Target, a protein-tyrosine-phosphatase from Bacteroidota (possibly a single domain of it): MFSFFKKTRPLGSYRFLGTDFHSHLLPGIDDGAKDMADSLRLIRRLADMGFTRLITTPHIMADLYPNTPEAILAKRDEVRKAMQEAGISLPLDAAAEYLMDEGFEALLETGNLLALPGNRVLVEMSFISEPPKLDAYLFRLQTKGYRPVLAHPERYLFLRERMSRYQELRERGCEFQLNLLSLTGYYGKPTRENALALLKAGLIDYAASDLHHDRHAERLEAALQDPGIAKALGQATLRNDTL

Starting binder, a 66-residue minibinder: MSEKEKIKKEIVEELKAIRRPLMKELYTLINWGNPDEDGEKLQREILIAMKKIKVVLDAIEEVRSA

Structure prediction before any mutation:
């Protein structure tokens, strides 16, 4: 095809994604929002960026953040009440971001994981190395009726330039959620390059903020004005609208 | 519990106690996006330390027959 390529315009808004389903907005529960004022400020910033629905995903980690679904949902209800009192009408729900650590195996056995819509479970790995039982965890998640979604696959530098391993994980039923901050260079050049490669390869299913604090929000806001980020995301068929 | 198993359990708990603050600091640095050279060096050193702890923890969990 011979055609004139038009200059790529910036995104302007995250409205095209609709739902932001990876963030740390619940106060005092993990390394995200510190208190209710912080939570509400971050929520307002996400709304102003154009997201129309939020599903926040605090960490569940055996060592650092041994949160339970019950505690997470209770905190969500507190934030919902504060949002209503502050006149914020944006829908807020909660799920979890599970570190696939030693404690994850026991949680998997309970079958009581706090999932995203469609029985999707957001999981992460240590940044050090792939868990030895990764394939087993993915299999067991699916035999229990869950759909595994691997958070920020671009941030695992031990997988960098191992496109066949990413393809293998997808063949085992794992979907991928890109961290929008990675495209800004926030997490470094190798992470940004990995994010671009995964988008180009058609391996990314979802994009989300992974918002923890105001510095992240600043970068996500600035990214809306960057035509390069708009071009990169245009290479993917993002499925956030299926949540 | 045998003395060998008790010592092994104590070593595992001590290594995890060292790992926990390293993991917390690593998450802080990575998520904060430290732009300077000192921050990048610290991240690398934490990763090295955590990898060494992982090697020892994995070795303790493995059975090695004589």
């Amino acid at each position: 095809m011979f055609s004139f390529f038009k200059k790529t315009r910036p995104l302007g808004s995250y409205r095209f994604l609709g739902t932001d389903f990876h963030s740390h907005l619940l106060p005092g529960i993990d390394d995200g929002a510190k208190d209710m004022a912080d939570s509400l400020r971050l929520i307002r910033r996400l709304a102003d960026m154009g997201f129309t629905r939020l599903i926040t995903t605090p960490h569940i980690m055996a060592d650092l953040y041994p949160n339970t679904p019950e505690a997470i949902l209770a905190k969500r209800d507190e934030v919902r009440k504060a949002m209503q009192e502050a006149g914020i009408s944006l829908p807020l729900d909660a799920a979890a971001e599970y570190l696939m650590d030693e404690g994850f195996e026991a949680l998997l056995e309970t079958g009581n994981l706090l999932a995203l819509p469609g029985n999707r479970v957001l999981v992460e790995m240590s940044f050090i190395s792939e868990p030895p039982k990764l394939d087993a965890y993915l299999f067991r998640l699916q035999t229990k009726g869950y759909r595994p979604v691997l958070a920020h696959p671009e941030r695992y530098l031990f997988l960098r330039e191992r496109m066949s391993r990413y393809q293998e994980l997808r063949e085992r039923g794992c979907e991928f959620q890109l961290n929008l901050l990675s495209l800004t260079g926030y997490y470094g050049k190798p992470t940004r390059e990995n994010a671009l490669a995964l988008l180009k390869a058609g391996l990314i299913d979802y994009a989300a903020s992974d918002l923890h604090h105001d510095r992240h929000a600043e970068r996500l806001e600035a990214a809306l004005q960057d035509p390069g980020i708009a071009k990169a995301l245009g290479q993917a068929t993002l499925r956030n609208d299926t949540l | 519990m045998s003395e060998k198993e008790k010592i092994k359990k104590e070593i595992v708990e001590e290594l995890k106690a060292i790992r926990r603050p390293l993991m917390k600091e690593l998450y802080t640095l990575i998520n904060w996006g430290n732009p300077d050279e000192d921050g990048e060096k610290l991240q690398r050193e934490i990763l090295i330390a955590m990898k060494k702890i992982k090697v020892v923890l994995d070795a303790i969990e493995e059975v090695r027959s004589a």

The site consists mostly of target loops. It includes the acidic Asp63 and Glu102, a hydrophobic surface formed by Met61, Leu64, Phe127 and Ile128, and a more polar region around Asp31, Tyr186, His213 and Arg215. The binder's first helix spans all three areas, while its second rests against target Ile128. All structures and binding effects described here are computed estimates that await experimental confirmation. Each mutant is made from, and compared with, the best design so far, called the template.

Trp32Phe alters a first-helix residue that lies against target His213 and Arg215 and makes backbone hydrogen bonds to Tyr186 and Arg215. The substitution is predicted to leave binding about as it is, and is not kept. The mutant cannot be placed reliably on the target, so whether the smaller ring makes similar contacts is unknown.

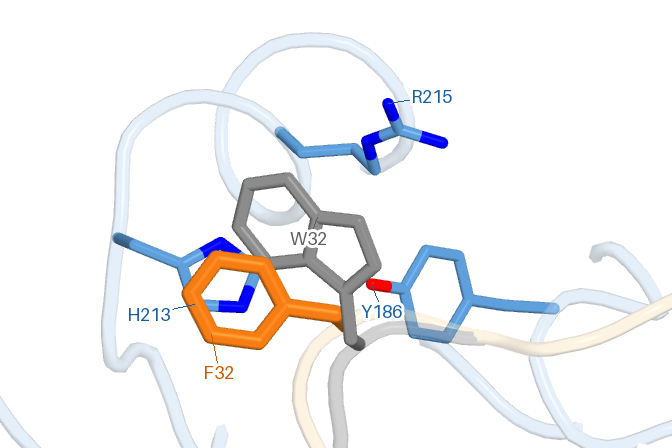
Trp32Phe near target Tyr186, His213 and Arg215, with the old side chain in gray, the new one in orange and target residues in blue. In every panel, a dashed line is a polar contact in that particular model; some don't hold up in repeat predictions, and the text doesn't count them.

Lys51Ile replaces a second-helix lysine that touches target Ile128. Binding is expected to be essentially unchanged, and the template stays. The new contacts are uncertain, but the lysine's charge appears to matter little.

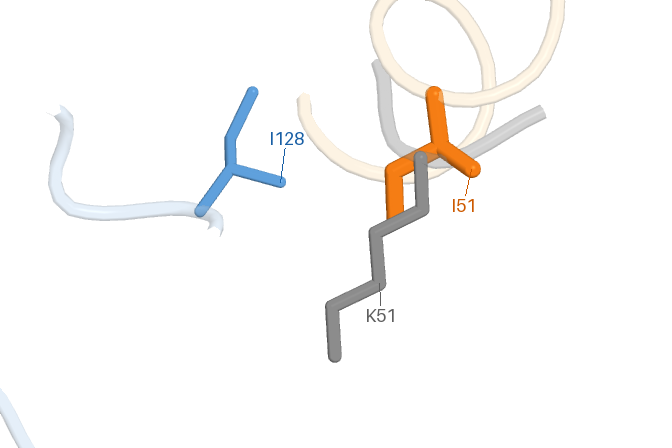
Lys51Ile beside target Ile128.

Asn31Thr+Trp32Ser+Lys54Asn changes Trp32 together with Asn31, which hydrogen-bonds to target Asp31 and has backbone bonds to Tyr186, His213 and His216. Binder Lys54 only grazes target Ser129 and Pro132. The modelled interaction loses strength against the template, and the mutant is dropped. No dependable structure emerges. Losing the amide and the large ring may be responsible, but the substitutions cannot be separated.

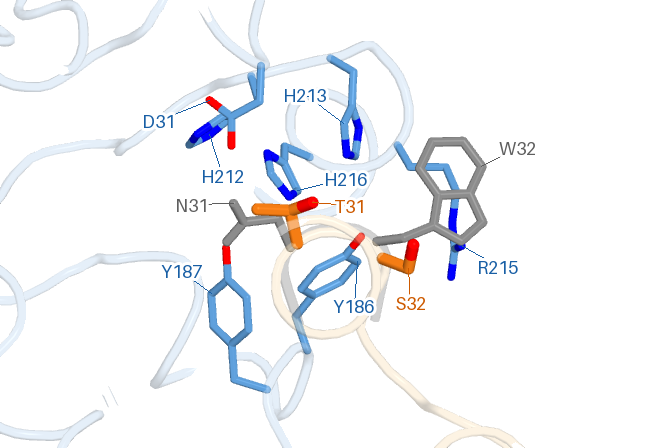
Asn31Thr and Trp32Ser among target Asp31, Tyr186, His213, Arg215 and His216.

Arg19Lys+Met23Phe+Ile30Thr runs along the first helix, where Arg19 forms salt bridges with target Asp63 and Glu102, Met23 touches target Leu64, and Ile30 meets target Phe127 and Tyr187. The combination is predicted to weaken binding and is discarded. Its placement is unresolved, although a shorter cation, a bulky ring or a polar group beside aromatic residues could each fit less well.

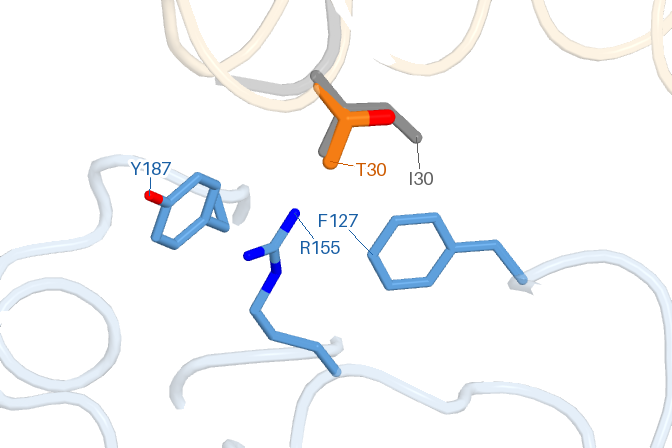
Ile30Thr near target Phe127, Arg155 and Tyr187.

Trp32Tyr puts a phenol in place of the indole lying against target His213 and Arg215. Binding is expected to be far stronger, and this mutant becomes the template. Tyr32 hydrogen-bonds to the backbone of target Asp31 and Gly32, contacts Asp31 and His213, and retains the backbone bond to Arg215. Binder Asn31, Asn34 and Pro35 gain contacts with target His212, Arg215 and Tyr186, respectively, while binder Lys51 leaves target Ile128. The hydroxyl probably supplies an anchor that phenylalanine lacks and that tryptophan does not provide in the starting design.

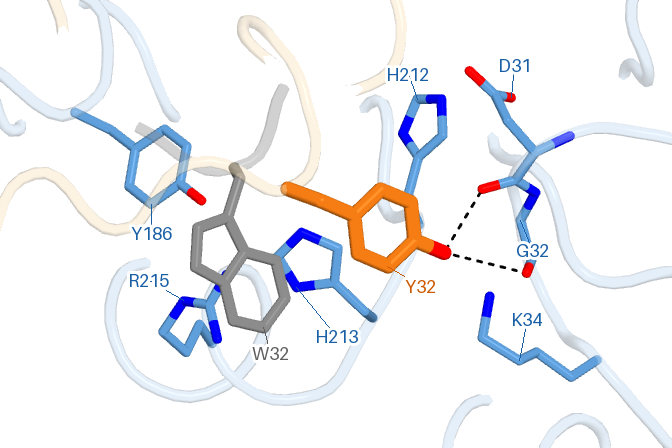
Trp32Tyr among target Asp31, Gly32, His213 and Arg215.

Lys24His replaces a first-helix lysine that leans on target Leu64. The computed interaction is far weaker than the template's, so Lys24 stays. There is no trustworthy model of the complex, but a short, rigid imidazole may be unable to cover the leucine as lysine's flexible hydrocarbon stem can.

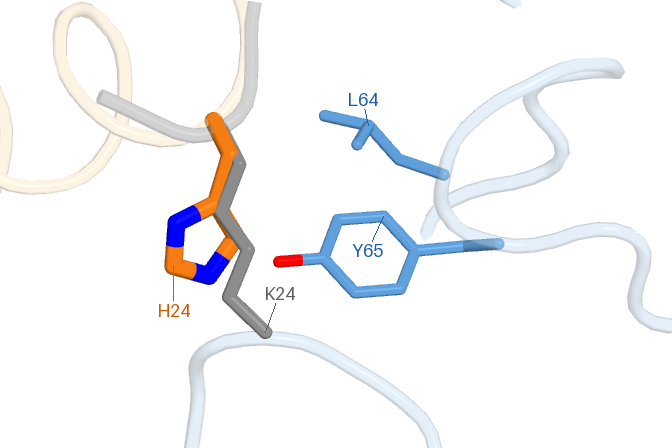
Lys24His beside target Leu64 and Tyr65.

Glu3Leu+Met23Ile+Ile30Leu alters Glu3, which has no persistent target contact, along with Met23 and Ile30, which touch target Leu64 and Phe127, respectively. The combination is predicted to strengthen binding and is carried forward. Leu3 remains off the interface, Ile23 contacts target Asp63 and Leu64, and Leu30 stays against target Phe127 while adding a backbone hydrogen bond to Arg155. Binder Tyr27 now touches target His59 and hydrogen-bonds to Glu124, and binder Asn31 bonds to target Arg155. The reshaped aliphatic side chains may seat the helix better, though no single substitution can be credited.

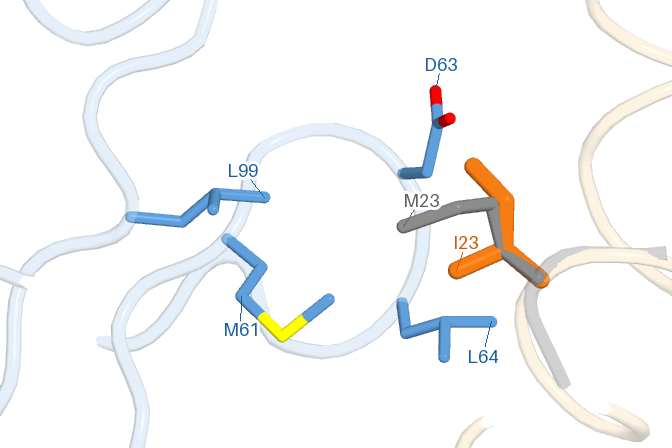
Met23Ile among target Met61, Asp63, Leu64 and Leu99.

Glu14Ala removes a first-helix charge that makes no lasting contact with the target. Binding is expected to be far weaker, and the substitution is rejected. The mutant has no reliable placement, and the contacts do not explain the loss.

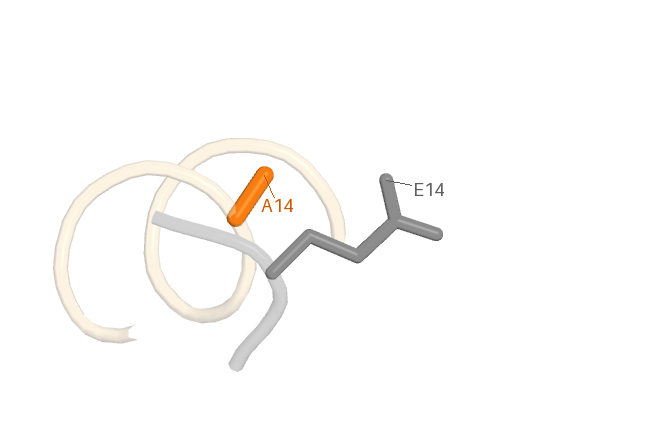
Glu14Ala, with no target residue close enough to be drawn.

Arg19Lys+Arg20Val+Asn31Leu changes polar residues in two areas. Arg19 pairs with target Asp63, Arg20 bonds to that residue's backbone, and Asn31 hydrogen-bonds to target Asp31 and Arg155. The modelled interaction loses much of its strength, and the template is retained. Lys19 preserves the salt bridge, but Val20 merely touches target Asp63, and Leu31 sits against target Asp31 and His212 without the amide's bonds. Binder Tyr27 loses target His59 and Glu124, although binder Tyr32 gains a bond to target Lys34. Replacing hydrogen-bonding groups with hydrocarbon is a plausible cause, but the individual effects are unknown.

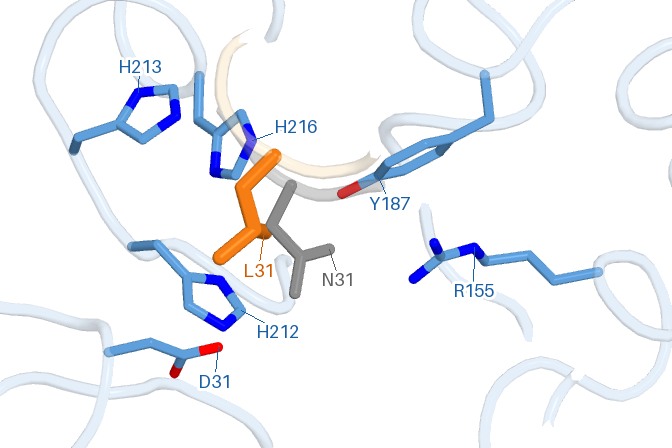
Asn31Leu among target Asp31, Arg155, His212, His213 and His216.

Tyr32Trp restores the original residue where tyrosine bonds to the backbone of target Asp31 and Gly32 and touches Asp31, His212 and His213. The substitution is predicted to strengthen binding and enters the template. Unlike in the starting design, Trp32 now hydrogen-bonds to the backbone of target Asp31 and lies against Lys34 as well as His213. Binder Asn31 adds a bond to target His212. The preference between the two rings has thus reversed, possibly because Glu3Leu+Met23Ile+Ile30Leu positions the helix so that the larger indole can also reach the target backbone.

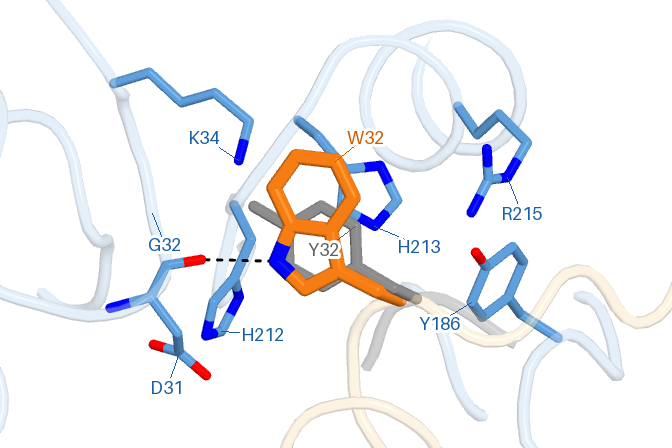
Tyr32Trp among target Asp31, Gly32, Lys34 and His213.

Asn34Asp introduces a negative charge at a binder loop residue that contacts target Arg215. Binding is expected to weaken sharply, so Asn34 is kept. A carboxylate beside arginine might seem favorable, and without a dependable structure the loss remains unexplained.

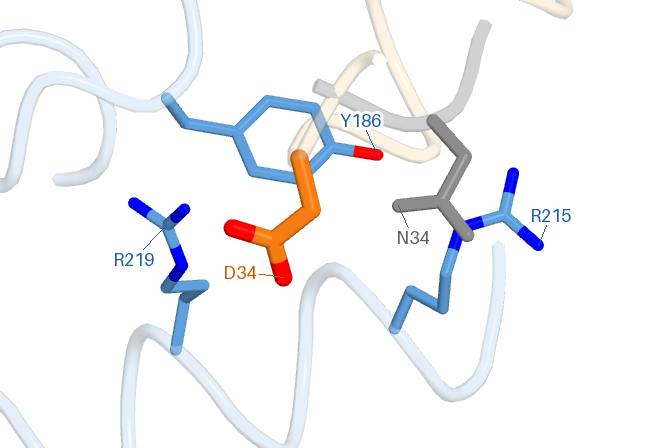
Asn34Asp overlaid on the template's pose, near target Tyr186, Arg215 and Arg219.

Lys24His is tested again in the current template, where the lysine still rests on target Leu64. The computed interaction is again far weaker, and the mutant is dropped. Its contacts remain uncertain, but the same result in two backgrounds suggests that histidine suits this position poorly.

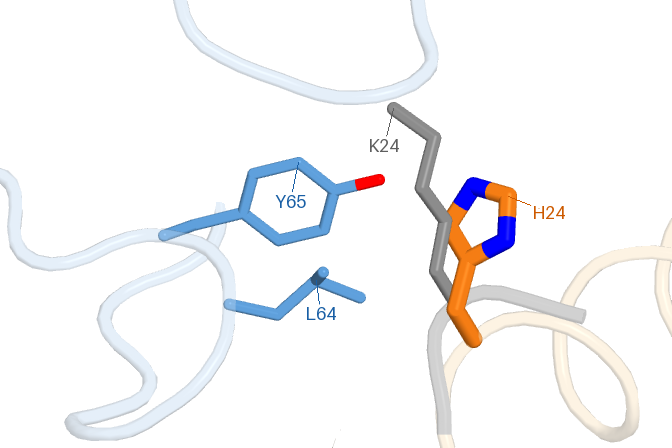
Lys24His next to target Leu64 and Tyr65.

Lys6Arg exchanges a first-helix residue that has no regular target partner. The substitution leaves predicted binding about the same and is not adopted. Arg6 also stays off the interface, where a change that preserves charge probably has little effect.

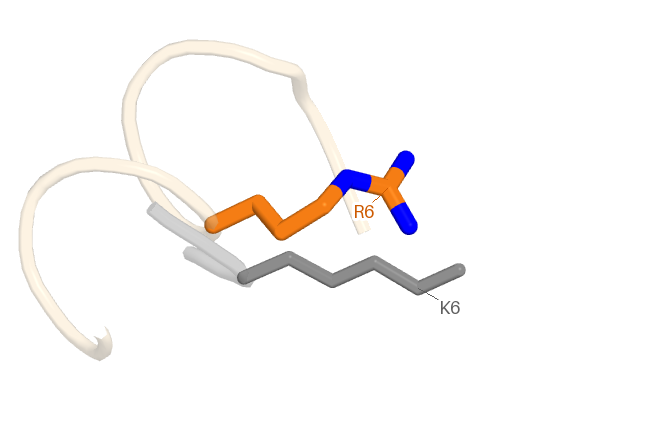
Lys6Arg, with no target residue near enough to appear.

Ile53Val shortens a second-helix side chain that sits against target Ile128. Binding is expected to be far weaker, and Ile53 stays. The mutant's placement is uncertain, but removing even one carbon may loosen this hydrophobic contact.

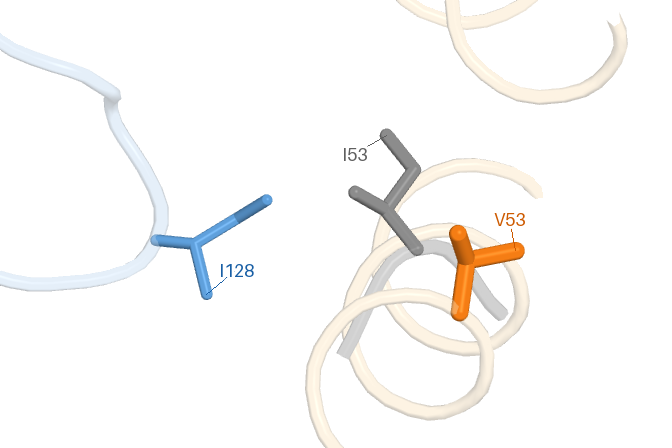
Ile53Val overlaid on the template's pose, beside target Ile128.

Ile23His places a polar ring where isoleucine contacts target Asp63 and Leu64. The modelled interaction falls far below the template's, and the substitution is rejected. His23 hydrogen-bonds to target Asp63 and still touches Leu64, while binder Asn31 and Trp32 gain backbone bonds to target Tyr186. However, Asn31 loses its bond to target Arg155, Trp32 its bond to the target Asp31 backbone, and binder Lys16 its salt bridge with target Glu102. The new local bond may come at the cost of shifting the whole helix.

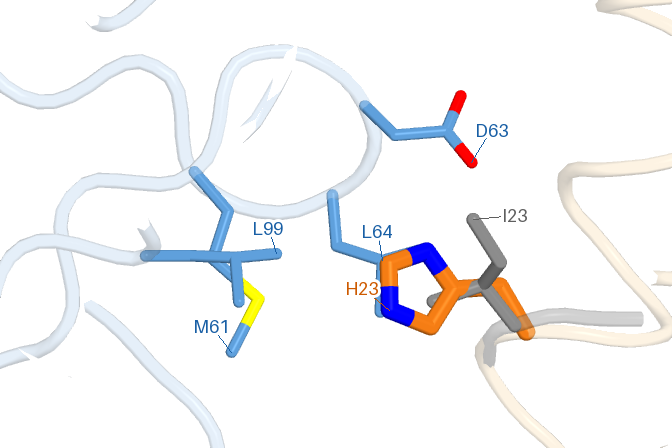
Ile23His among target Met61, Asp63, Leu64 and Leu99.

The best design overall carries Glu3Leu+Met23Ile+Ile30Leu, has a confidently modelled interface, and is predicted to bind far more strongly than the starting binder.

Final binder: MSLKEKIKKEIVEELKAIRRPLIKELYTLLNWGNPDEDGEKLQREILIAMKKIKVVLDAIEEVRSA

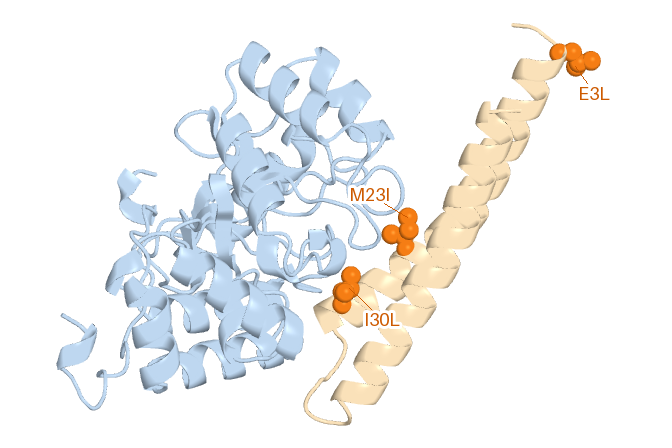
The final complex, with the target in pale blue, the binder in pale orange and the side chains that differ from the start as orange spheres.

For this target, the predictions favor a first helix whose chemistry tracks the site. Basic Lys16, Arg19 and Arg20 face the acidic patch of target Asp63 and Glu102. Aliphatic Ile23 and the long Lys24 cover target Leu64, while Tyr27 and Leu30 meet target Phe127, the tyrosine also bonding to target Glu124. Position 31 is best served by an amide that bonds to target Asp31, Arg155 and His212. Position 32 favors an aromatic hydrogen-bond donor that reaches the target Asp31 backbone, with the choice of tyrosine or tryptophan depending on the rest of the helix.

In the binder's loop, neutral Asn34 contacts target Arg215, Pro35 meets target Tyr186, and acidic Asp36 pairs with target Arg219. The second helix sets Met50, Ile53 and Lys54 against target Ile128 and pairs Arg64 with target Glu102. The predictions disfavor histidine at binder position 23 or 24, aspartate at 34, valine at 53, and combinations that strip the polar groups from 20 and 31. They also favor keeping Glu14, so a residue without target contacts is not necessarily free to change.